# A Nanobody Against a Bacterial WYL Domain-Containing Protein

A tryptophan, flanked by an asparagine and a run of branched hydrophobic residues, marked the site on this bacterial WYL domain-containing protein. Its loop shared the site with a helix near the N-terminus, and together they offered a nanobody nonpolar surface, backbone hydrogen-bonding groups and some charge. All structures and binding outcomes described here were computed, and none was measured in the laboratory.

Target sequence, possibly a single domain of the protein: MANHYEIFISAIHGMKQVKITFDSKEKGIIERICIPFDFGQSRRYKDGLDRFHFYDLDSPDGKHNLSILPEQLHGLEIIEIPFEPKDYVNWTPNWIVVRDWGLYS

Starting nanobody: EVQLVESGGGLVQPGGSLTLSCAASGFISSIRGTAWYRQAPGKKRELVAFIFSSGLTVYMDSVKGRFTISRDNAKNSVYLQMNSLRAEDTAVYYCAASVRGPRGASWGQGTLVTVSS

Structure prediction before any mutation:
């Protein structure tokens, strides 16, 4: 069975949405439908820890960026619904996970 | 900048083994992870394996259990050990590094692997 890292990377390369189940500090265990963005250290967090980074399609308050420590992630499932990077990436990205997203690589 | 040079490609029989090397030079401290990709004739380039600077490794299903990615920091090199090779593994293999900064990635020029009887 593929581990969470392999599923995540596969979804990035396949340009597929994912369903995640994770331990939200504020809300307990919740599910979200997301776009997988990257895995690695974030400029925002100074603790040096690697995180899964998502665009949260289900965000109730419009804050779409979602960064999850591996221990917070309880489930990760590819949904066979594609996405287009142009619809979600509105900056010049500097991805840790190398990918072929055309202009958004 | 980071420059990557692949080596180790060649002709091998089905069931055989081959080791590819990816030597990095330049600003190697900016590398956050290194991947092997491959491109068979008439096909899109596909990810094979990835190693993060932390040492975490990821493999695509088509190679899992047969290929091993590893890193030797003393030689600034990343390797792909390919075992139990199949005709379907025939491709040009590319090394790619995730690099801090505006370029984002650096790619090697590729090394050809041919698996044939």
């Amino acid at each position: 069975m593929a581990n969470h890292y392999e599923i995540f990377i596969s979804a990035i390369h396949g340009m597929k949405q994912v369903k995640i189940t994770f331990d939200s500090k504020e809300k307990g265990i919740i599910e979200r439908i997301c776009i997988p963005f990257d895995f690695g250290q974030s400029r925002r967090y100074k603790d040096g820890l690697d995180r899964f980074h998502f665009y949260d399609l289900d965000s109730p308050d419009g804050k779409h960026n979602l960064s999850i420590l591996p221990e917070q992630l309880h489930g990760l499932e590819i949904i066979e619904i594609p996405f287009e990077p142009k619809d979600y990436v509105n900056w010049t990205p500097n991805w840790i996970v190398v990918r072929d997203w055309g202009l958004y690589s | 900048e980071v420059q990557l040079v692949e080596s180790g490609g060649g002709l091998v029989q089905p069931g055989g083994s081959l080791t590819l090397s990816c030597a990095a030079s330049g600003f190697i401290s900016s590398i956050r992870g290194t991947a092997w990709y491959r491109q068979a004739p008439g096909k899109k380039r596909e990810l094979v394996a990835f190693i993060f600077s932390s040492g975490l490794t990821v493999y695509m299903d088509s190679v899992k259990g047969r290929f091993t990615i590893s890193r030797d920091n003393a030689k600034n090199s990343v390797y792909l050990q390919m075992n139990s090779l199949r005709a379907e593994d025939t491709a040009v293999y590319y090394c790619a590094a995730s690099v801090r900064g505006p370029r984002g990635a650096s790619w090697g020029q590729g090394t050809l692997v041919t698996v044939s009887s």

Each chain was numbered sequentially, without an antibody numbering scheme. In the starting model, binder R32, S98 and G101 hydrogen-bonded to the target loop between N94 and I96. Binder Y37, F50 and F52 covered hydrophobic side chains including target I96, V97 and V98, while binder L47, L56, V58 and K64 met the helix. Each trial altered the baseline, meaning the best design so far, and every substitution was in the binder.

## Trial 1: A96→K/G104→R

In CDR3, A96 grazed target V98, and G104 lay at the edge of target N94 and W95. With both replaced, predicted binding was weaker. No reliable model of the complex emerged. Long, charged side chains may have been hard to accommodate beside the loop, but their separate effects were unknown.

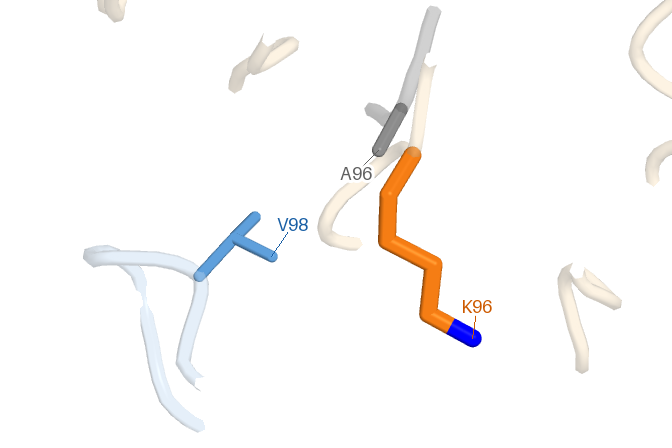
A96→K near target V98, with the old side chain in gray, the new one in orange and the target in blue. The close-ups each come from a single predicted structure, whose polar contacts are dashed; the text goes by what most predictions agree on, which may be fewer bonds.

## Trial 2: G104→Y

Here G104, with its slight contact to target N94 and W95, was changed alone. The variant ranked far lower and could not be placed confidently on the target. The position may have lacked room for a ring, or CDR3 may have needed the backbone freedom of glycine.

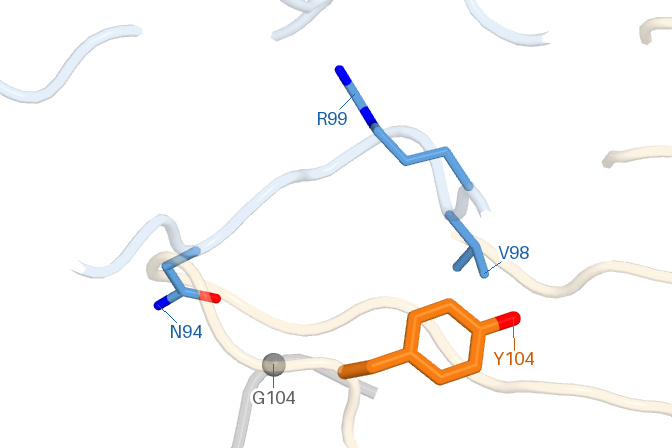
G104→Y overlaid on the baseline pose, with target N94, V98 and R99.

## Trial 3: S98→Y

S98 in CDR3 hydrogen-bonded to the backbone of target W95 and I96 and rested against I96. Tyrosine was predicted to weaken binding greatly. Its contacts were uncertain, but a hydroxyl carried at the end of a ring probably could not reproduce serine's close approach to the backbone.

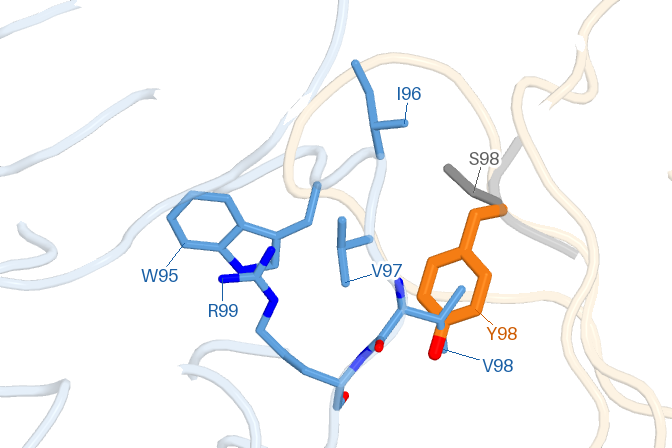
S98→Y overlaid on the baseline pose, with target W95 through R99.

## Trial 4: Y59→K

Y59 in CDR2 only brushed target E6. The lysine variant was predicted to bind more weakly. No dependable pose was found, and so slight an original contact did not explain the loss. Placing a positive charge near an acidic residue was evidently not enough.

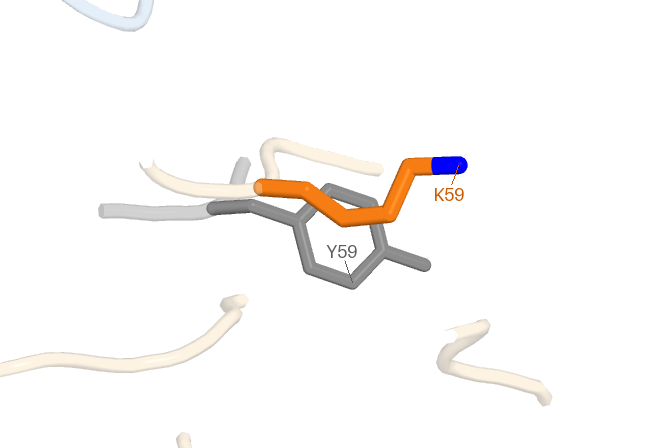
Y59→K, with no target residue close enough to be drawn.

## Trial 5: R32→L

R32 in CDR1 hydrogen-bonded to the side chain of target N94 and the backbone of N94 and W95, and it lay against target I96. Predicted affinity was far lower with leucine, and the binding geometry became uncertain. Leucine has no counterpart to arginine's guanidinium donors, so lost hydrogen bonding was the likely cause.

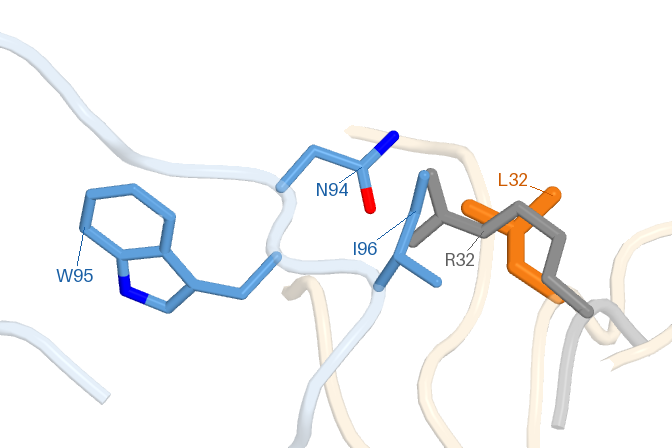
R32→L with target N94, W95 and I96.

## Trial 6: F52→W/S54→D

In CDR2, F52 nestled among target I9, F39, I96 and V97, whereas S54 had no lasting contact. This pair ranked far lower and gave no trustworthy pose. The larger ring may have overfilled the hydrophobic patch, or aspartate may have been repelled by target D50. The trial could not separate these possibilities.

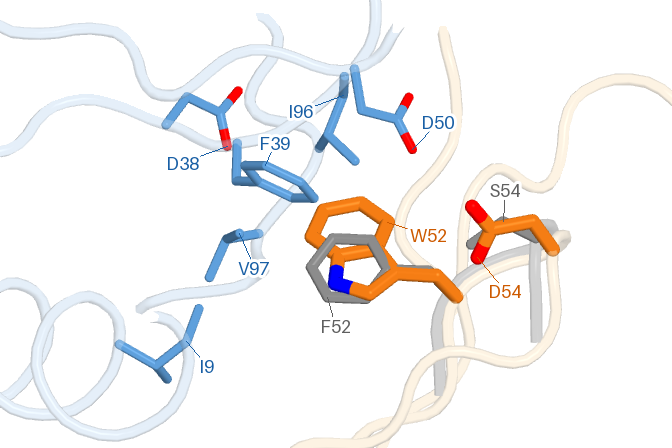
F52→W/S54→D overlaid on the baseline pose, with target I9, D38, F39, D50, I96 and V97.

## Trial 7: L56→V

L56 in CDR2 leaned on Y5 of the target helix. Predicted binding was much weaker with valine, whose placement remained unresolved. Valine is shorter and branches closer to the backbone, so it may have failed to reach the tyrosine despite being similarly hydrophobic.

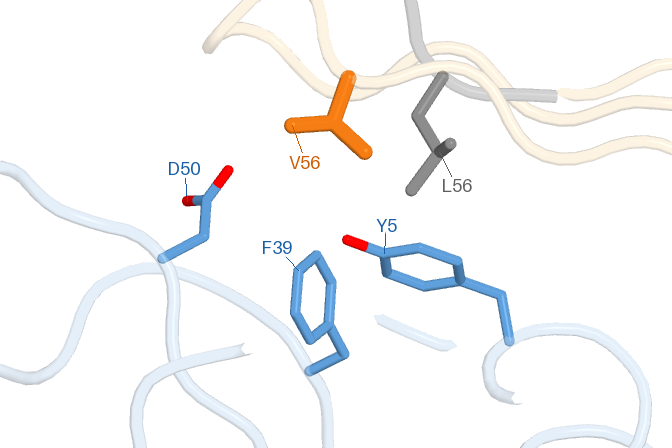
L56→V with target Y5, F39 and D50.

## Trial 8: P102→A

P102 in CDR3 made no consistent contact with the target. Alanine was predicted to strengthen binding, and this variant replaced the starting design as the baseline.

The backbones of binder A102 and V99 now hydrogen-bonded to target N94. Binder R103 also settled against target T92, and binder A105 against target V98. Proline lacks an amide hydrogen and restricts the chain, so its removal plausibly freed a donor and let the whole of CDR3 fit more closely.

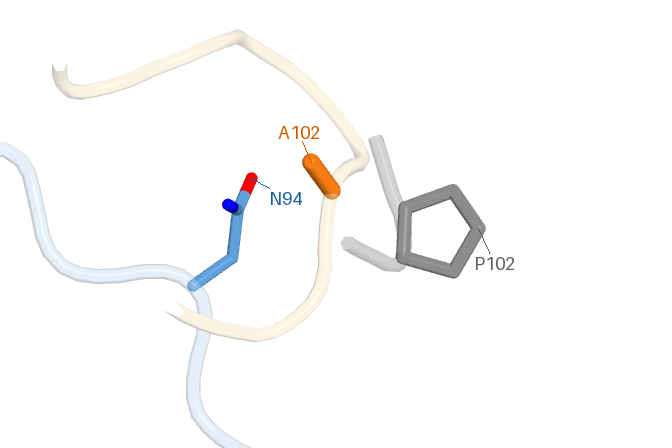
P102→A with target N94.

## Trial 9: R32→M

In the new baseline, R32 still hydrogen-bonded to target N94 and W95 and touched I96. The methionine variant was predicted to bind far more weakly, with no well-defined pose. Methionine is long and flexible, which suggested that reach without hydrogen-bond donors was insufficient here.

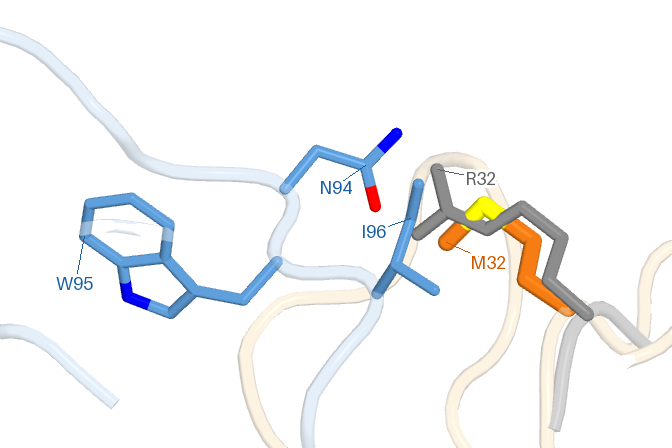
R32→M with target N94, W95 and I96.

## Trial 10: G33→A

G33 in CDR1 had no regular partner on the target. Predicted affinity was about the same with alanine, and glycine was retained. The added methyl group skimmed target I96, and binder V58 gained contact with target Y5. There seemed to be room for a small side chain, but little benefit from it.

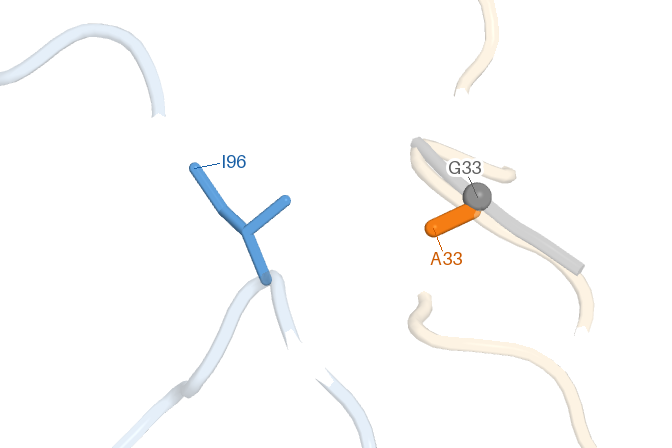
G33→A with target I96.

## Trial 11: S98→T

This substitution added a methyl group to S98, the partner of the target backbone at W95 and I96. The design ranked lower. Threonine lay against target W95, I96 and V98, and binder A35 also reached V98. The hydrogen bond to I96 survived, but the one to W95 disappeared. The extra nonpolar contact apparently did not compensate for a less well positioned polar group.

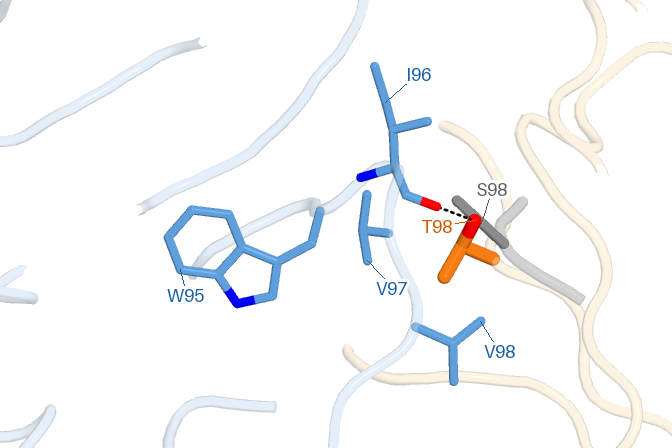
S98→T with target W95, I96, V97 and V98.

## Trial 12: F52→Y/A96→Y

F52 occupied the patch formed by target I9, F39, I96 and V97, while A96 only just reached target V98. Together, the tyrosines were predicted to weaken binding sharply, and no convincing complex was obtained. A hydroxyl buried at binder position 52 or crowding at position 96 could have been responsible, but neither was tested alone.

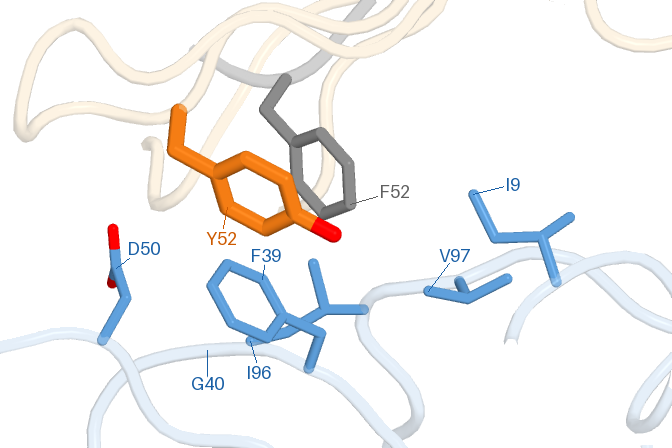
F52→Y with target I9, F39, G40, D50, I96 and V97.

## Trial 13: I28→T

I28 in CDR1 had no sustained contact with the target. Predicted affinity was higher with threonine, which joined A102 in the baseline. T28 had no stable partner either, although binder V58 gained contact with target Y5. That contact had appeared without benefit in trial 10, so it did not readily explain the gain. An indirect effect on the shape of CDR1 was possible.

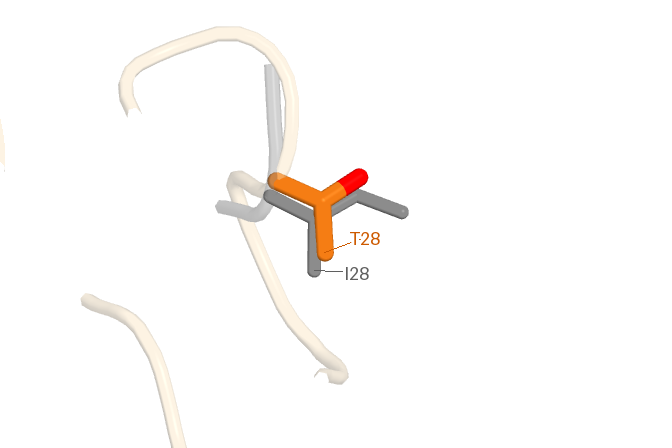
I28→T, with no target residue near enough to be shown.

## Trial 14: R32→M

Methionine was tried again, now alongside T28, in place of the arginine that engaged target N94, W95 and I96. Predicted binding was much weaker. This time the contacts could be read: M32 still rested on I96, but the hydrogen bonds to N94 and W95 were gone. Binder S98 also lost its bond to the backbone of target W95, suggesting that arginine helped hold neighboring contacts in register.

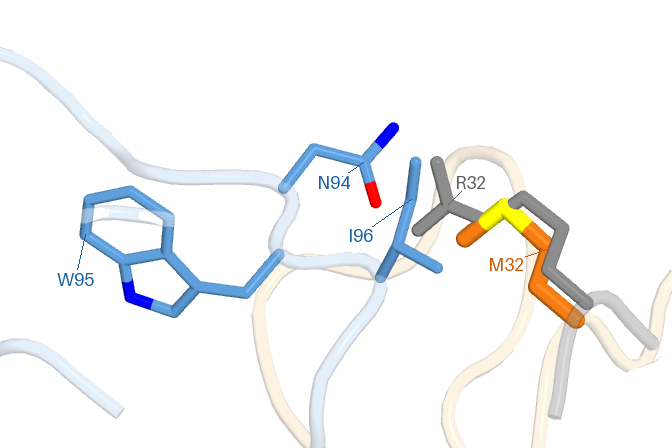
R32→M beside target N94, W95 and I96.

## Trial 15: R32→L

Leucine was also retested at R32, opposite target N94, W95 and I96. It ranked far lower, without a settled pose. Both nonpolar replacements had now fared poorly on different baselines, supporting the inference that the polar tip of arginine mattered.

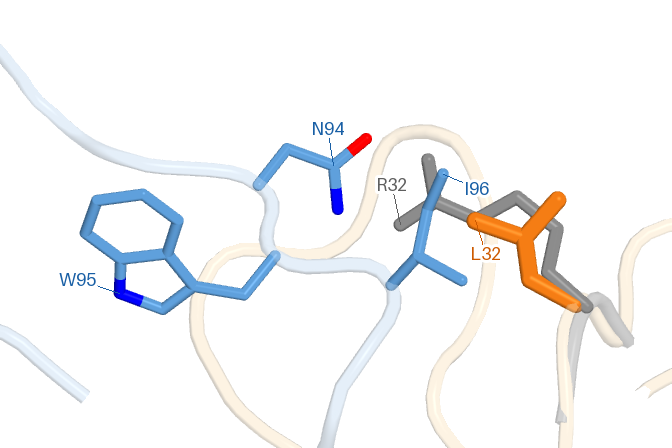
R32→L overlaid on the baseline pose, with target N94, W95 and I96.

## Trial 16: G104→S

In this baseline, G104 made only glancing contact with target S105. Serine was predicted to weaken binding greatly, and its contacts could not be assigned. Since a small side chain had now failed as tyrosine had, bulk alone seemed an unlikely explanation. CDR3 may have required backbone angles that glycine adopts most easily.

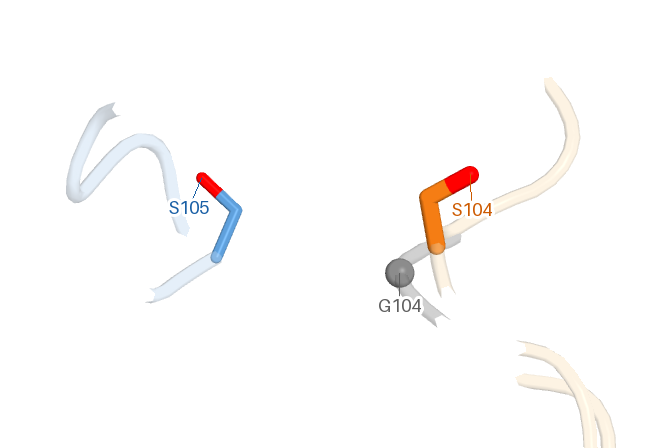
G104→S with target S105.

## Trial 17: S54→K/Y59→F

In CDR2, S54 lacked a persistent partner and Y59 lightly touched target E6. The double variant was predicted to bind more tightly, and both substitutions entered the baseline.

K54 lay against target D50, formed a salt bridge with it and hydrogen-bonded to the backbone of target G48. The backbone of F59 hydrogen-bonded to target E6, and binder A35 met target V98. Charge pairing with D50 was a plausible contributor, consistent with the poor showing of the aspartate-bearing variant in trial 6, but neither substitution could be credited alone.

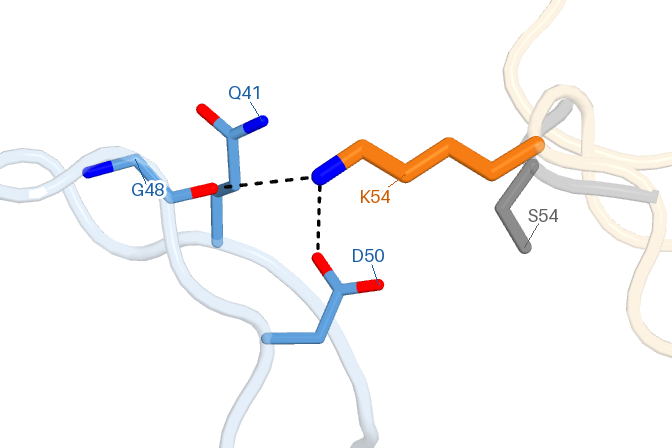
S54→K with target Q41, G48 and D50.

## Trial 18: F59→Y/S98→W

F59 bonded through its backbone to target E6, and S98 engaged the backbone of target W95 and I96. Predicted affinity was far lower for this pair, and the complex was poorly defined. An indole too large for position 98 would have fitted the earlier results there, although a cost from restoring Y59 could not be excluded.

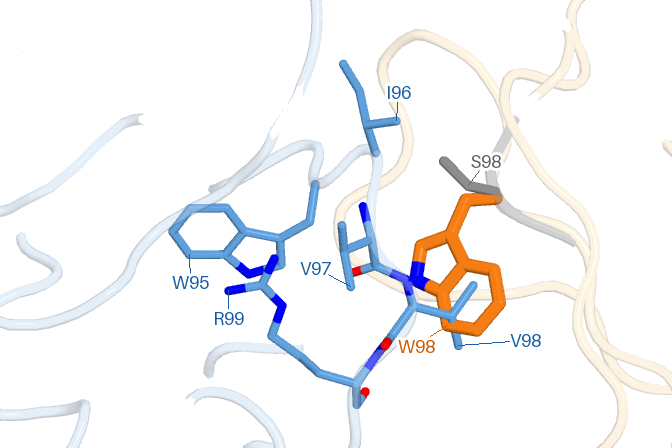
S98→W overlaid on the baseline pose, with target W95 through R99.

## Trial 19: A102→S

A102 used its backbone to hydrogen-bond to target N94. Predicted binding was essentially unchanged with serine, so alanine stayed. S102 made the same bond, suggesting that the backbone mattered more here than the choice between these small side chains.

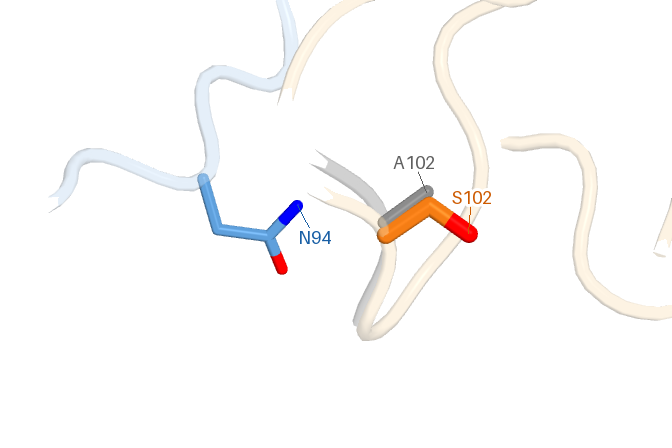
A102→S with target N94.

## The design with I28→T/S54→K/Y59→F/P102→A

The best design was the baseline established in trial 17. It ranked far higher than the starting nanobody, and its interface was predicted with confidence.

Final nanobody: EVQLVESGGGLVQPGGSLTLSCAASGFTSSIRGTAWYRQAPGKKRELVAFIFSKGLTVFMDSVKGRFTISRDNAKNSVYLQMNSLRAEDTAVYYCAASVRGARGASWGQGTLVTVSS

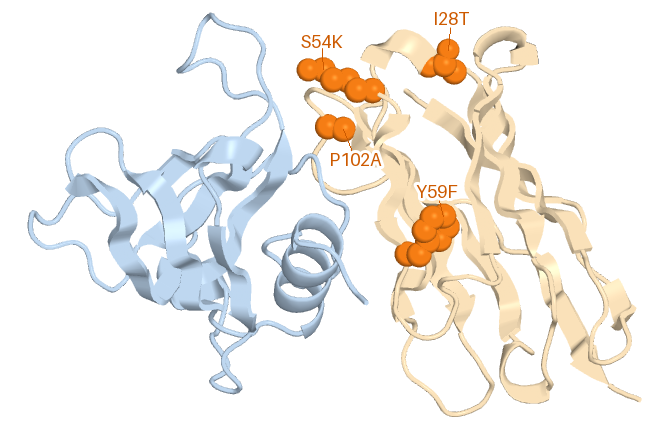
The whole final complex, with the target in pale blue, the binder in pale orange and the side chains that differ from the start as orange spheres.

## What the predictions favored

Along the target loop from N94 to I96, the predictions favored precise hydrogen bonding, supplied by arginine at binder position 32 and serine at 98. Nonpolar replacements at 32 were costly, and even threonine was disfavored at 98. CDR3 did best with glycine at 104 and with alanine or serine instead of proline at 102, where its backbone could bond to target N94.

The hydrophobic patch of target I9, F39, I96 and V97 was best served by phenylalanine at binder position 52, although larger rings were tried only in pairs of substitutions. Against target Y5, leucine was preferred to valine at binder position 56. Binder Y37, L47, F50, V58 and K64 contacted the target in both the starting and final models, but were never varied.

At the margins, the predictions favored binder K54, facing target D50, together with F59, and also T28 for reasons the contacts left open. The changes to avoid were those that removed hydrogen bonds to the target loop, enlarged the binder's small residues at 98 and 104, or shortened its reach toward the helix.